Shaping a minibinder for the C-terminal domain of ketopantoate reductase

A tyrosine sits among the methionines, valines and leucines of this site, offering both an aromatic face and a hydroxyl group that can form hydrogen bonds. It belongs to the target, the C-terminal domain of ketopantoate reductase (PanE/ApbA) from the Terrabacteria group.

Target sequence: MLNVGVNQTCMVYGTTYGGVINEEEPHRTFISAMREVIAVANAEGIALSEKELNMYVSLIASLQPDLMPSMAQDRINKKPCEVDAFSGKLIELAERHGLHVPVNRFLNRQAKEIESEYI

Starting binder, 69 residues: MTIAEEIREKVERSPDKEARRFFYEWHLSMFDEIGASMPEDQSIPGLTYEDIVEIERELREMLEELEAQ

Folding the sequences together gives this model.
Amino acid sequence: MLNVGVNQTCMVYGTTYGGVINEEEPHRTFISAMREVIAVANAEGIALSEKELNMYVSLIASLQPDLMPSMAQDRINKKPCEVDAFSGKLIELAERHGLHVPVNRFLNRQAKEIESEYI
Amino acid sequence: MTIAEEIREKVERSPDKEARRFFYEWHLSMFDEIGASMPEDQSIPGLTYEDIVEIERELREMLEELEAQ
Repeated sequence: MLNVGVNQTCMVYGTTYGGVINEEEPHRTFISAMREVIAVANAEGIALSEKELNMYVSLIASLQPDLMPSMAQDRINKKPCEVDAFSGKLIELAERHGLHVPVNRFLNRQAKEIESEYI
Repeated sequence: MTIAEEIREKVERSPDKEARRFFYEWHLSMFDEIGASMPEDQSIPGLTYEDIVEIERELREMLEELEAQ
């Protein structure tokens, strides 16, 4: 399962790479979700920073703006997706350091709710 | 240093194998998604499609080495 902030954010908002870069709310959600991952990394001694965030944002901004990540395509095709693998592990790592990942929890809940509508 | 080598240097500072696995997988997932969506003839300064594919390959090798421990 690919629980990267861009994937879940595009799925939840029904948007594209261009949308997650240029639309205020999907963009803010994406950035906040990435910063939560950075905080957990630093608690584990892994020195992620805004440098890696900015690199990934630049790469995403270079993609064709109408393209969708795999999870957003799964929503359109009404396919189940594997939203729990990264979210569950991220939450576990966060909890053992007393950290909260509310944006990632929100994205996980929304993705699961969207998926349940296909059943 | 390559991007994948910079990633390894940072990830390997963690003494916890589970955390190292998660963050290798997190980086790999980002490059895998970007590479799947990047046109083969498209590039940005400093990173071609071929560069993204090579980063993915290097990260997969590092993850395999971790799992073999």

All structures here are computer models, and all effects on binding are predicted from them rather than measured.

That tyrosine is target Tyr56, and the second of the binder's three helices lies across it. Each round makes several changes to the working design, the best binder so far, so an outcome belongs to the whole set.

Round 1 makes V11P, P39M and Q42E, and predicted binding is weaker. Proline in the first helix gives up valine's contact with target Ile46, and nearby binder Lys10 and Ser14 lose their bonds to target Glu52 and Glu44. Since proline cannot donate a backbone hydrogen bond, it probably distorts the helix. The two loop changes remove only glancing contacts.

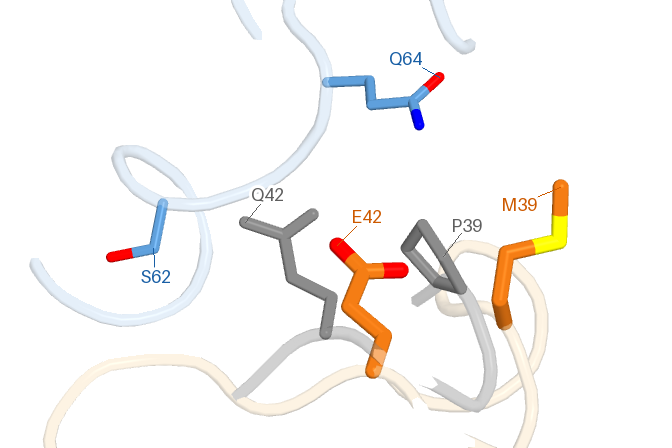
Q42E and P39M near target Ser62 and Gln64, with old side chains gray, new ones orange and target residues blue. These views use one predicted model apiece and draw its polar contacts as dashes; the text goes by what most predictions agree on, which may be fewer bonds.

Round 2, with D16E, E33D and L47E, is predicted to be neutral. Binder Asp33, shorter than glutamate, still bonds to target Asn7 but no longer reaches Ser70, and position 16 loses its salt bridge to target Arg96. New hydrogen bonds to target Asn3 may compensate. Binder Glu47 rests against target Leu59, as leucine does.

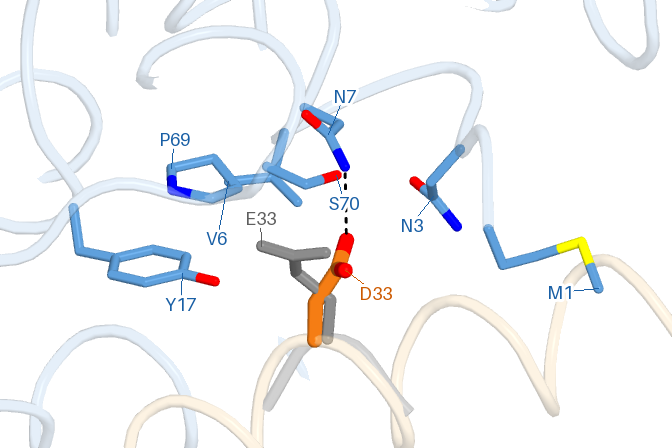
E33D beside target Asn7, Tyr17, Pro69 and Ser70.

In round 3, P15A, E18K and E33D are predicted to be harmless but bring no gain. Reversing the charge at binder position 18 trades a salt bridge with target Lys89 for one with Glu92, so this mixed patch seems to accept either sign. Binder Asp33 again holds target Asn7, and Ala15 finds no steady partner.

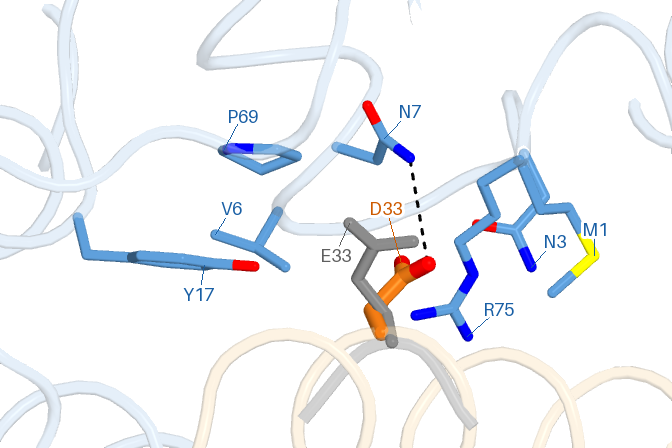
E33D with target Asn3, Asn7 and Tyr17.

Round 4 brings S14H, H27W and I34M, which are predicted to destabilize the complex greatly. Binder His27 hydrogen-bonds to target Tyr56, whereas the bulkier tryptophan leaves it for Leu48. Binder Met34 exchanges target Ile60 for Tyr56, and although binder His14 engages target Glu44 more fully, neighbouring contacts fall away. Added bulk may be unseating the helix.

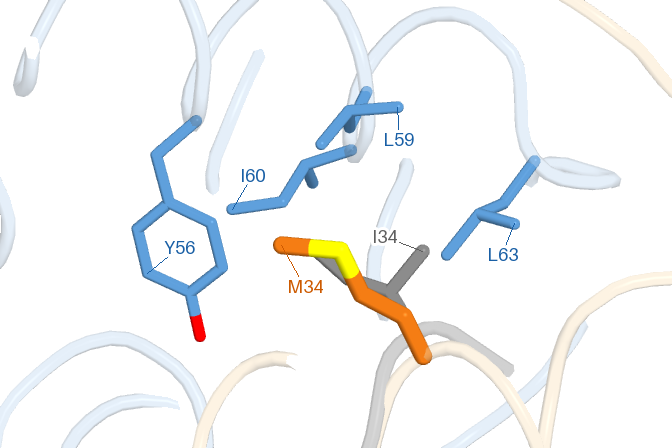
I34M among target Tyr56, Leu59, Ile60 and Leu63.

Round 5 applies V11I, W26F, M30Q and D32E to the still unaltered starting design, and the result is predicted to bind better. The smaller ring of binder Phe26 stays in the hydrophobic pocket of target Met34, Val37 and Leu48, giving up Tyr56 and adding Val4 and Phe86. Binder Gln30 keeps methionine's contact with target Tyr56 and hydrogen-bonds to the backbone of target Val4, a plausible advantage of an amide. Binder Ile11 stays on target Ile46, and binder Glu32 grazes target Met1. All four changes enter the working design.

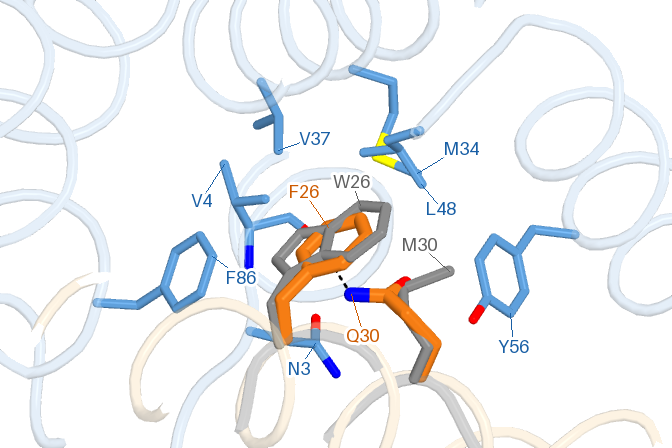
W26F and M30Q with target Val4, Met34, Val37, Leu48, Tyr56 and Phe86.

Round 6 makes D16S, S29G and P45V, a set predicted to stabilize the complex. Binder Val45 lies against target Ser58 and Leu59, where proline has no steady contact, although binder Leu47 and Ile52 now let go of that leucine. Binder Ser16 removes a negative charge beside target Glu44, probably easing repulsion, and binder Glu18 takes over the salt bridge to target Arg96. Glycine at 29 loosens contact with target Met1 and Asn3. These three changes are carried forward.

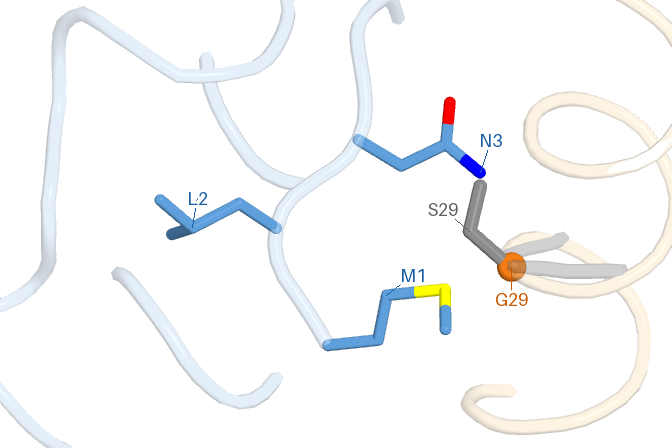
S29G next to target Met1, Leu2 and Asn3.

With I11V, E25M, Q30D and F31I in round 7, predicted binding is much weaker. Binder Phe31 covers target Met55 and Tyr56, but isoleucine holds neither. Binder Met25 leaves target Phe86, and binder Val11 only brushes target Ile46. Aspartate at 30 bonds to the target's N-terminal backbone and Tyr56, which apparently cannot repay the lost packing.

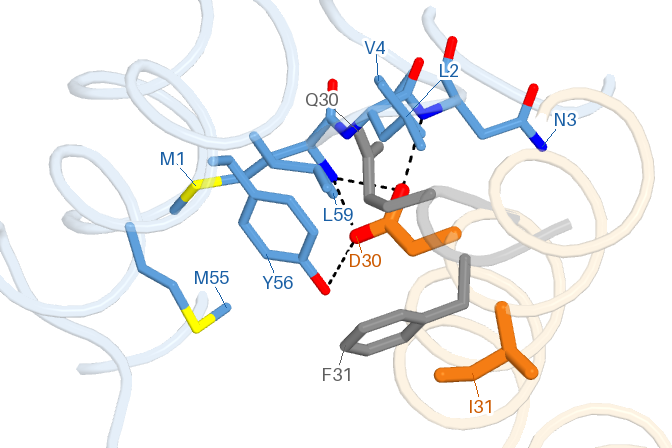
Q30D and F31I near target Met1, Leu2, Asn3, Met55 and Tyr56.

Round 8 tries Q30M, E32S and V45P and is predicted to be harmful. Two of these restore starting residues, removing the hydrogen bonds from binder position 30 to target Asn3 and Val4 and the contacts of position 45. Binder Ser32 also slips from target Met1. This fits a contribution from binder Gln30 or Val45 without separating them.

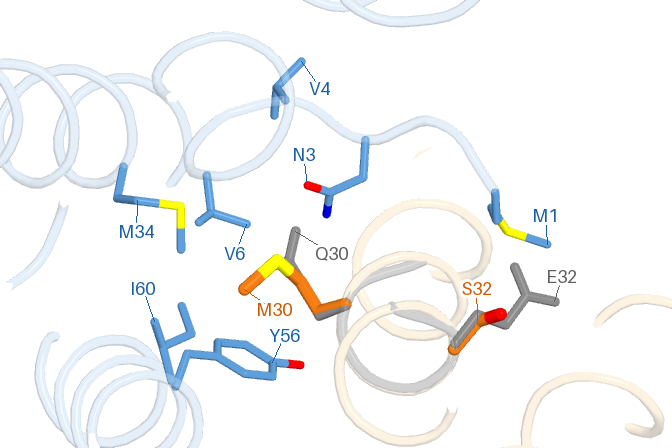
Q30M and E32S with target Met1, Asn3, Val4, Val6 and Tyr56.

Round 9 combines S14H, F23K, G29I and E33V, and is predicted to be strongly deleterious. The binder cannot be placed reliably, so there are no new contacts to interpret. One suspect is the charged lysine replacing binder Phe23 amid target Val37, Val40, Ala41, Ile46 and Leu48. Another is valine at 33, whose side chain cannot bond to target Asn7 or Ser70.

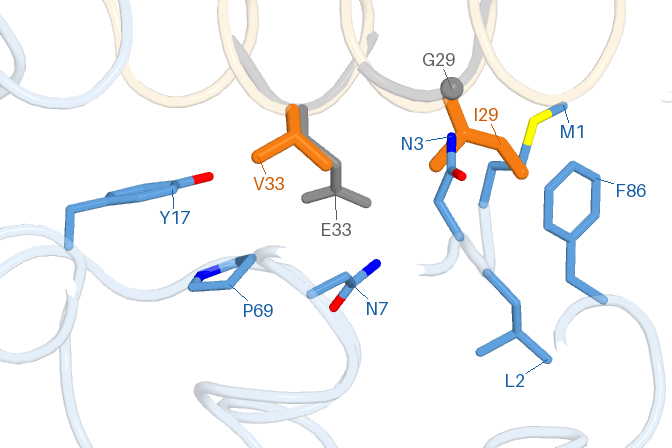
E33V and G29I near target Asn3, Asn7, Tyr17 and Pro69, with the variant laid onto the earlier design's pose.

In round 10, S14N, P15A and E32D leave predicted binding about the same. Binder Asn14 loses serine's hydrogen bond to the backbone of target Glu44, while binder Ala15 settles against that glutamate and target Ile46, perhaps an even exchange. Either acid at 32 reaches target Met1. The working design stays as it is.

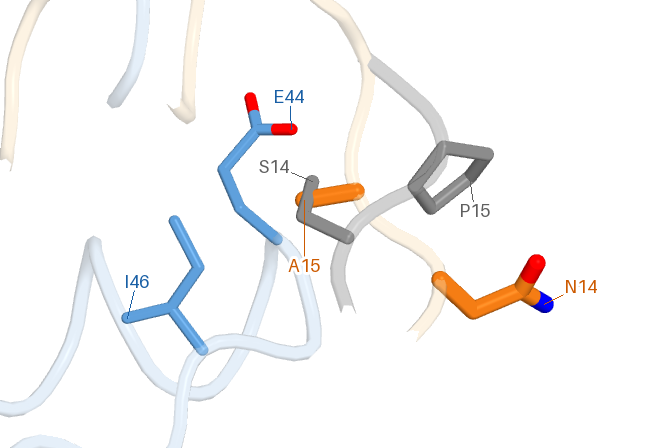
S14N and P15A beside target Glu44 and Ile46.

The round 11 variant, S14A, S37N and I44S, is predicted to bind worse. Alanine at 14 has no hydroxyl to offer the backbone of target Glu44, and serine at 44 gives up target Leu59. Hydrogen bonds do form, from binder Asn37 to target Tyr17 and from binder Ser44 to target Ser62, but such bonds compete with water and may gain little.

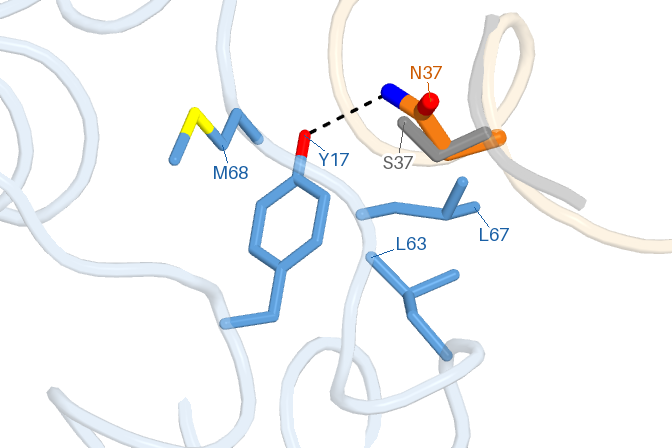
S37N among target Tyr17, Leu63, Leu67 and Met68.

Round 12 introduces F26W, Q30L, E33D and I44S, together predicted to destabilize the complex. Tryptophan still occupies the pocket, touching target Tyr56 in place of Leu48. Binder Leu30 lacks glutamine's hydrogen bonds, binder Asp33 falls short of target Ser70, and binder Ser44 again leaves target Leu59. Since E33D appears in two neutral rounds, the other changes seem likelier causes.

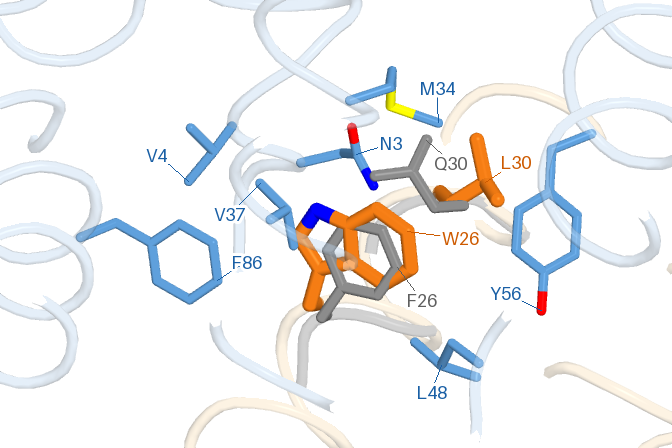
F26W and Q30L with target Asn3, Val4, Leu48, Tyr56 and Phe86.

After F26N, M38L and V45W in round 13, the binder is predicted to bind far worse. Small, polar Asn26 bonds to the backbone of target Met1 and abandons the pocket that phenylalanine fills, probably the main cost. Binder Trp45 keeps target Leu59 and swaps Ser58 for Met55, while position 38 loses only a faint contact.

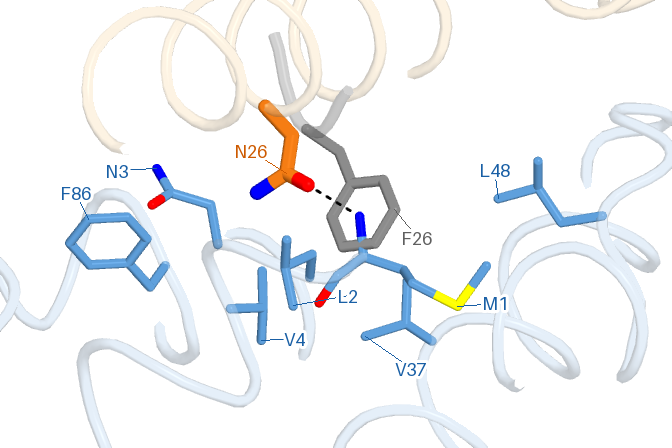
F26N near target Met1, Val4, Val37, Leu48 and Phe86.

Round 14 makes I11V, S16Y, E18N and F22L, and the set is predicted to be neutral. Binder Leu22 retains phenylalanine's contacts with target Phe86, Lys89 and Leu93, though not Leu90, suggesting that a ring is optional here. Binder Asn18 forfeits the salt bridges to target Lys89 and Arg96, possibly offset by binder Tyr16 leaning on target Glu44. None of these changes is kept.

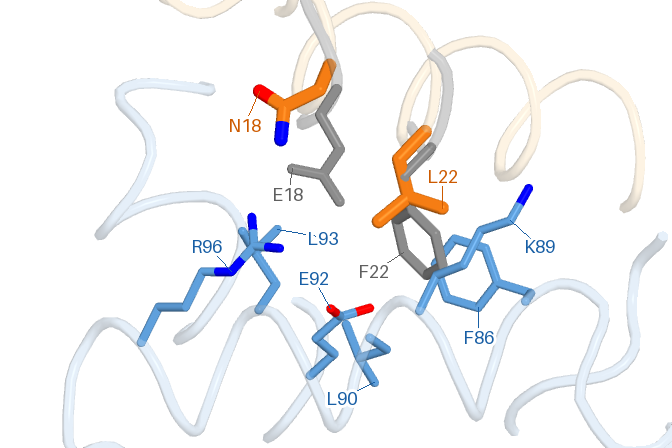
F22L and E18N with target Phe86, Lys89, Leu90, Leu93 and Arg96.

F26D, G29Q and I44V, in round 15, are predicted to be deleterious. Aspartate at 26 vacates the hydrophobic pocket and bonds to the backbone of target Val4. Binder Gln29 now reaches target Phe86, and binder Val44 touches target Leu59 and Leu63, which may explain why the penalty is smaller than in round 13.

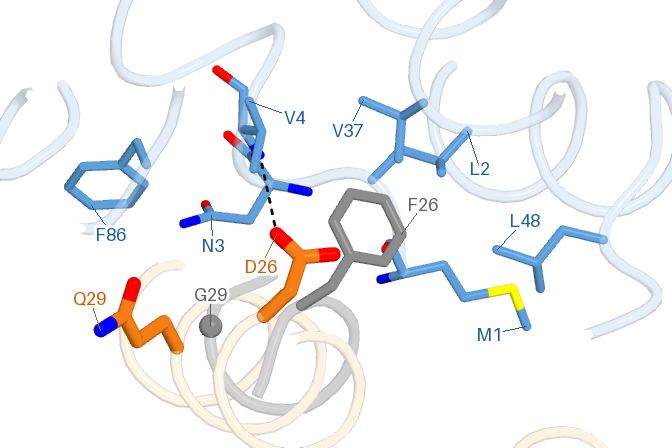
F26D and G29Q beside target Met1, Asn3, Val4 and Phe86.

Round 16 applies I11T, Q30W, F31D and I34A, and predicted binding is far weaker. Binder Trp30 spreads over target Leu2, Tyr56, Leu59 and Ile60 at the price of glutamine's hydrogen bonds. Binder Asp31 loses target Met55 and Tyr56, binder Ala34 loses target Leu59, and threonine only skims target Ile46. One large side chain apparently cannot replace packing spread along the helix.

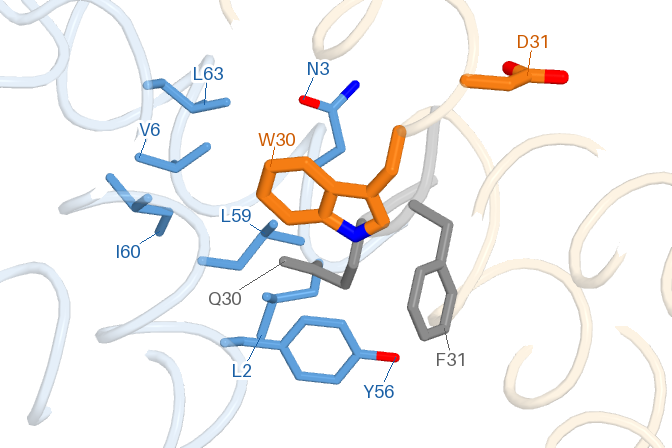
Q30W and F31D near target Leu2, Tyr56, Leu59 and Ile60, with the old binder laid onto the new pose.

In round 17, K10I, F23S, G29V and E33Q are predicted to be very harmful. Of the hydrophobic cluster around binder Phe23, serine retains only target Ile46, and isoleucine at 10 loses the salt bridge to target Glu52. Binder Gln33 drops target Ser70 but bonds to Asn7, Tyr17 and Gln73, so the missing ring is the more obvious suspect.

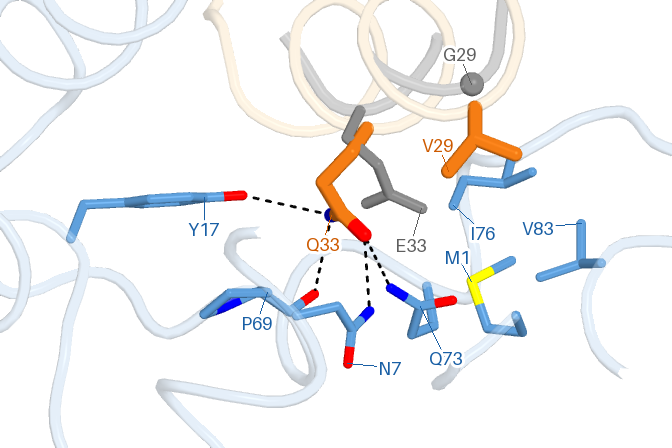
E33Q and G29V with target Asn7, Tyr17, Pro69, Gln73 and Val83.

Round 18, carrying K10D, I11M and S37T, is predicted to bind worse. Aspartate at binder position 10 turns a salt bridge with target Glu52 into a meeting of like charges. Binder Met11 and Thr37 preserve the old contacts, the latter adding target Leu67, which points to the charge reversal as the likely cause.

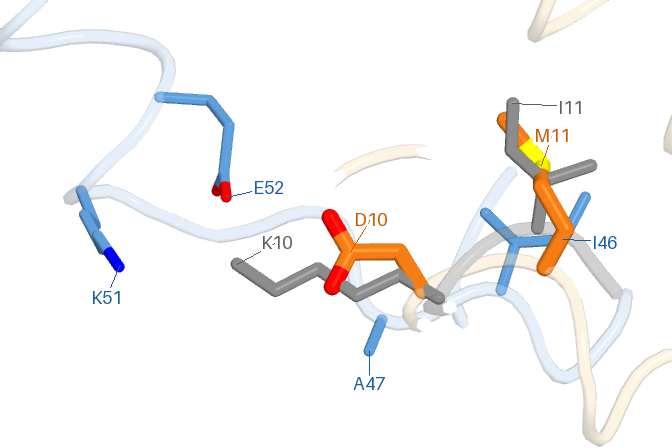
K10D and I11M beside target Ile46, Ala47, Lys51 and Glu52.

Round 19 makes E6M, E18L and F23A, and predicted binding is weaker. Alanine at 23, like serine, reaches only target Ile46 and presumably leaves a cavity. Binder Leu18 stays on target Leu93 but cannot form salt bridges, while position 6 has little contact to lose.

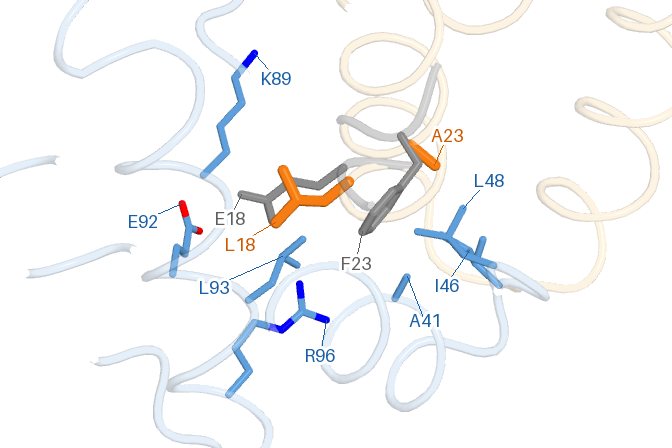
E18L and F23A with target Ile46, Leu48, Lys89, Leu93 and Arg96.

The best design overall is the working design from round 6, which carries V11I, D16S, W26F, S29G, M30Q, D32E and P45V and is predicted to bind far better than the start.

Final sequence: MTIAEEIREKIERSPSKEARRFFYEFHLGQFEEIGASMPEDQSIVGLTYEDIVEIERELREMLEELEAQ

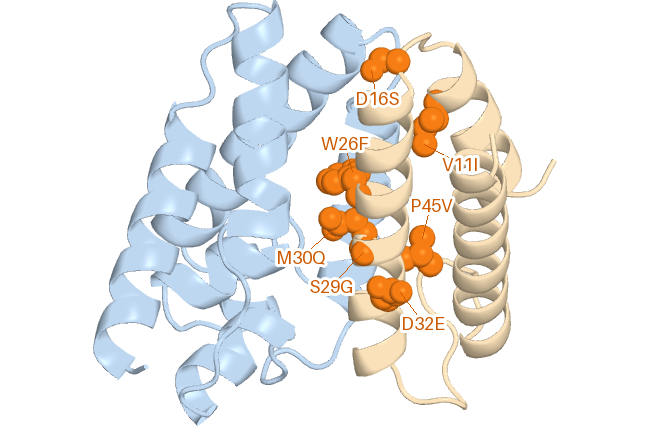
The whole final complex, with the target pale blue, the binder pale orange and side chains that differ from the start as orange spheres.

Although no change is tested alone, the predictions favor an interface carried by hydrophobic side chains on the binder's second helix. Phenylalanine suits position 23 in the cluster around target Val37 and Ile46, position 26 in the pocket by target Met34 and Phe86, and position 31 over target Met55 and Tyr56. Position 22 appears to accept leucine too.

Around this core, they favor polar residues with definite partners: binder His27 for target Tyr56, binder Gln30 for target Asn3 and Val4, an acid at 33 for target Asn7, and binder Lys10 for target Glu52. In the binder's loop, Ile44 and Val45 supply branched hydrophobic cover for target Leu59. The predictions argue against small or polar residues at 23 and 26, losing the ring at 31, tryptophan at 27, serine at 44, an acid at 10 and proline at 11.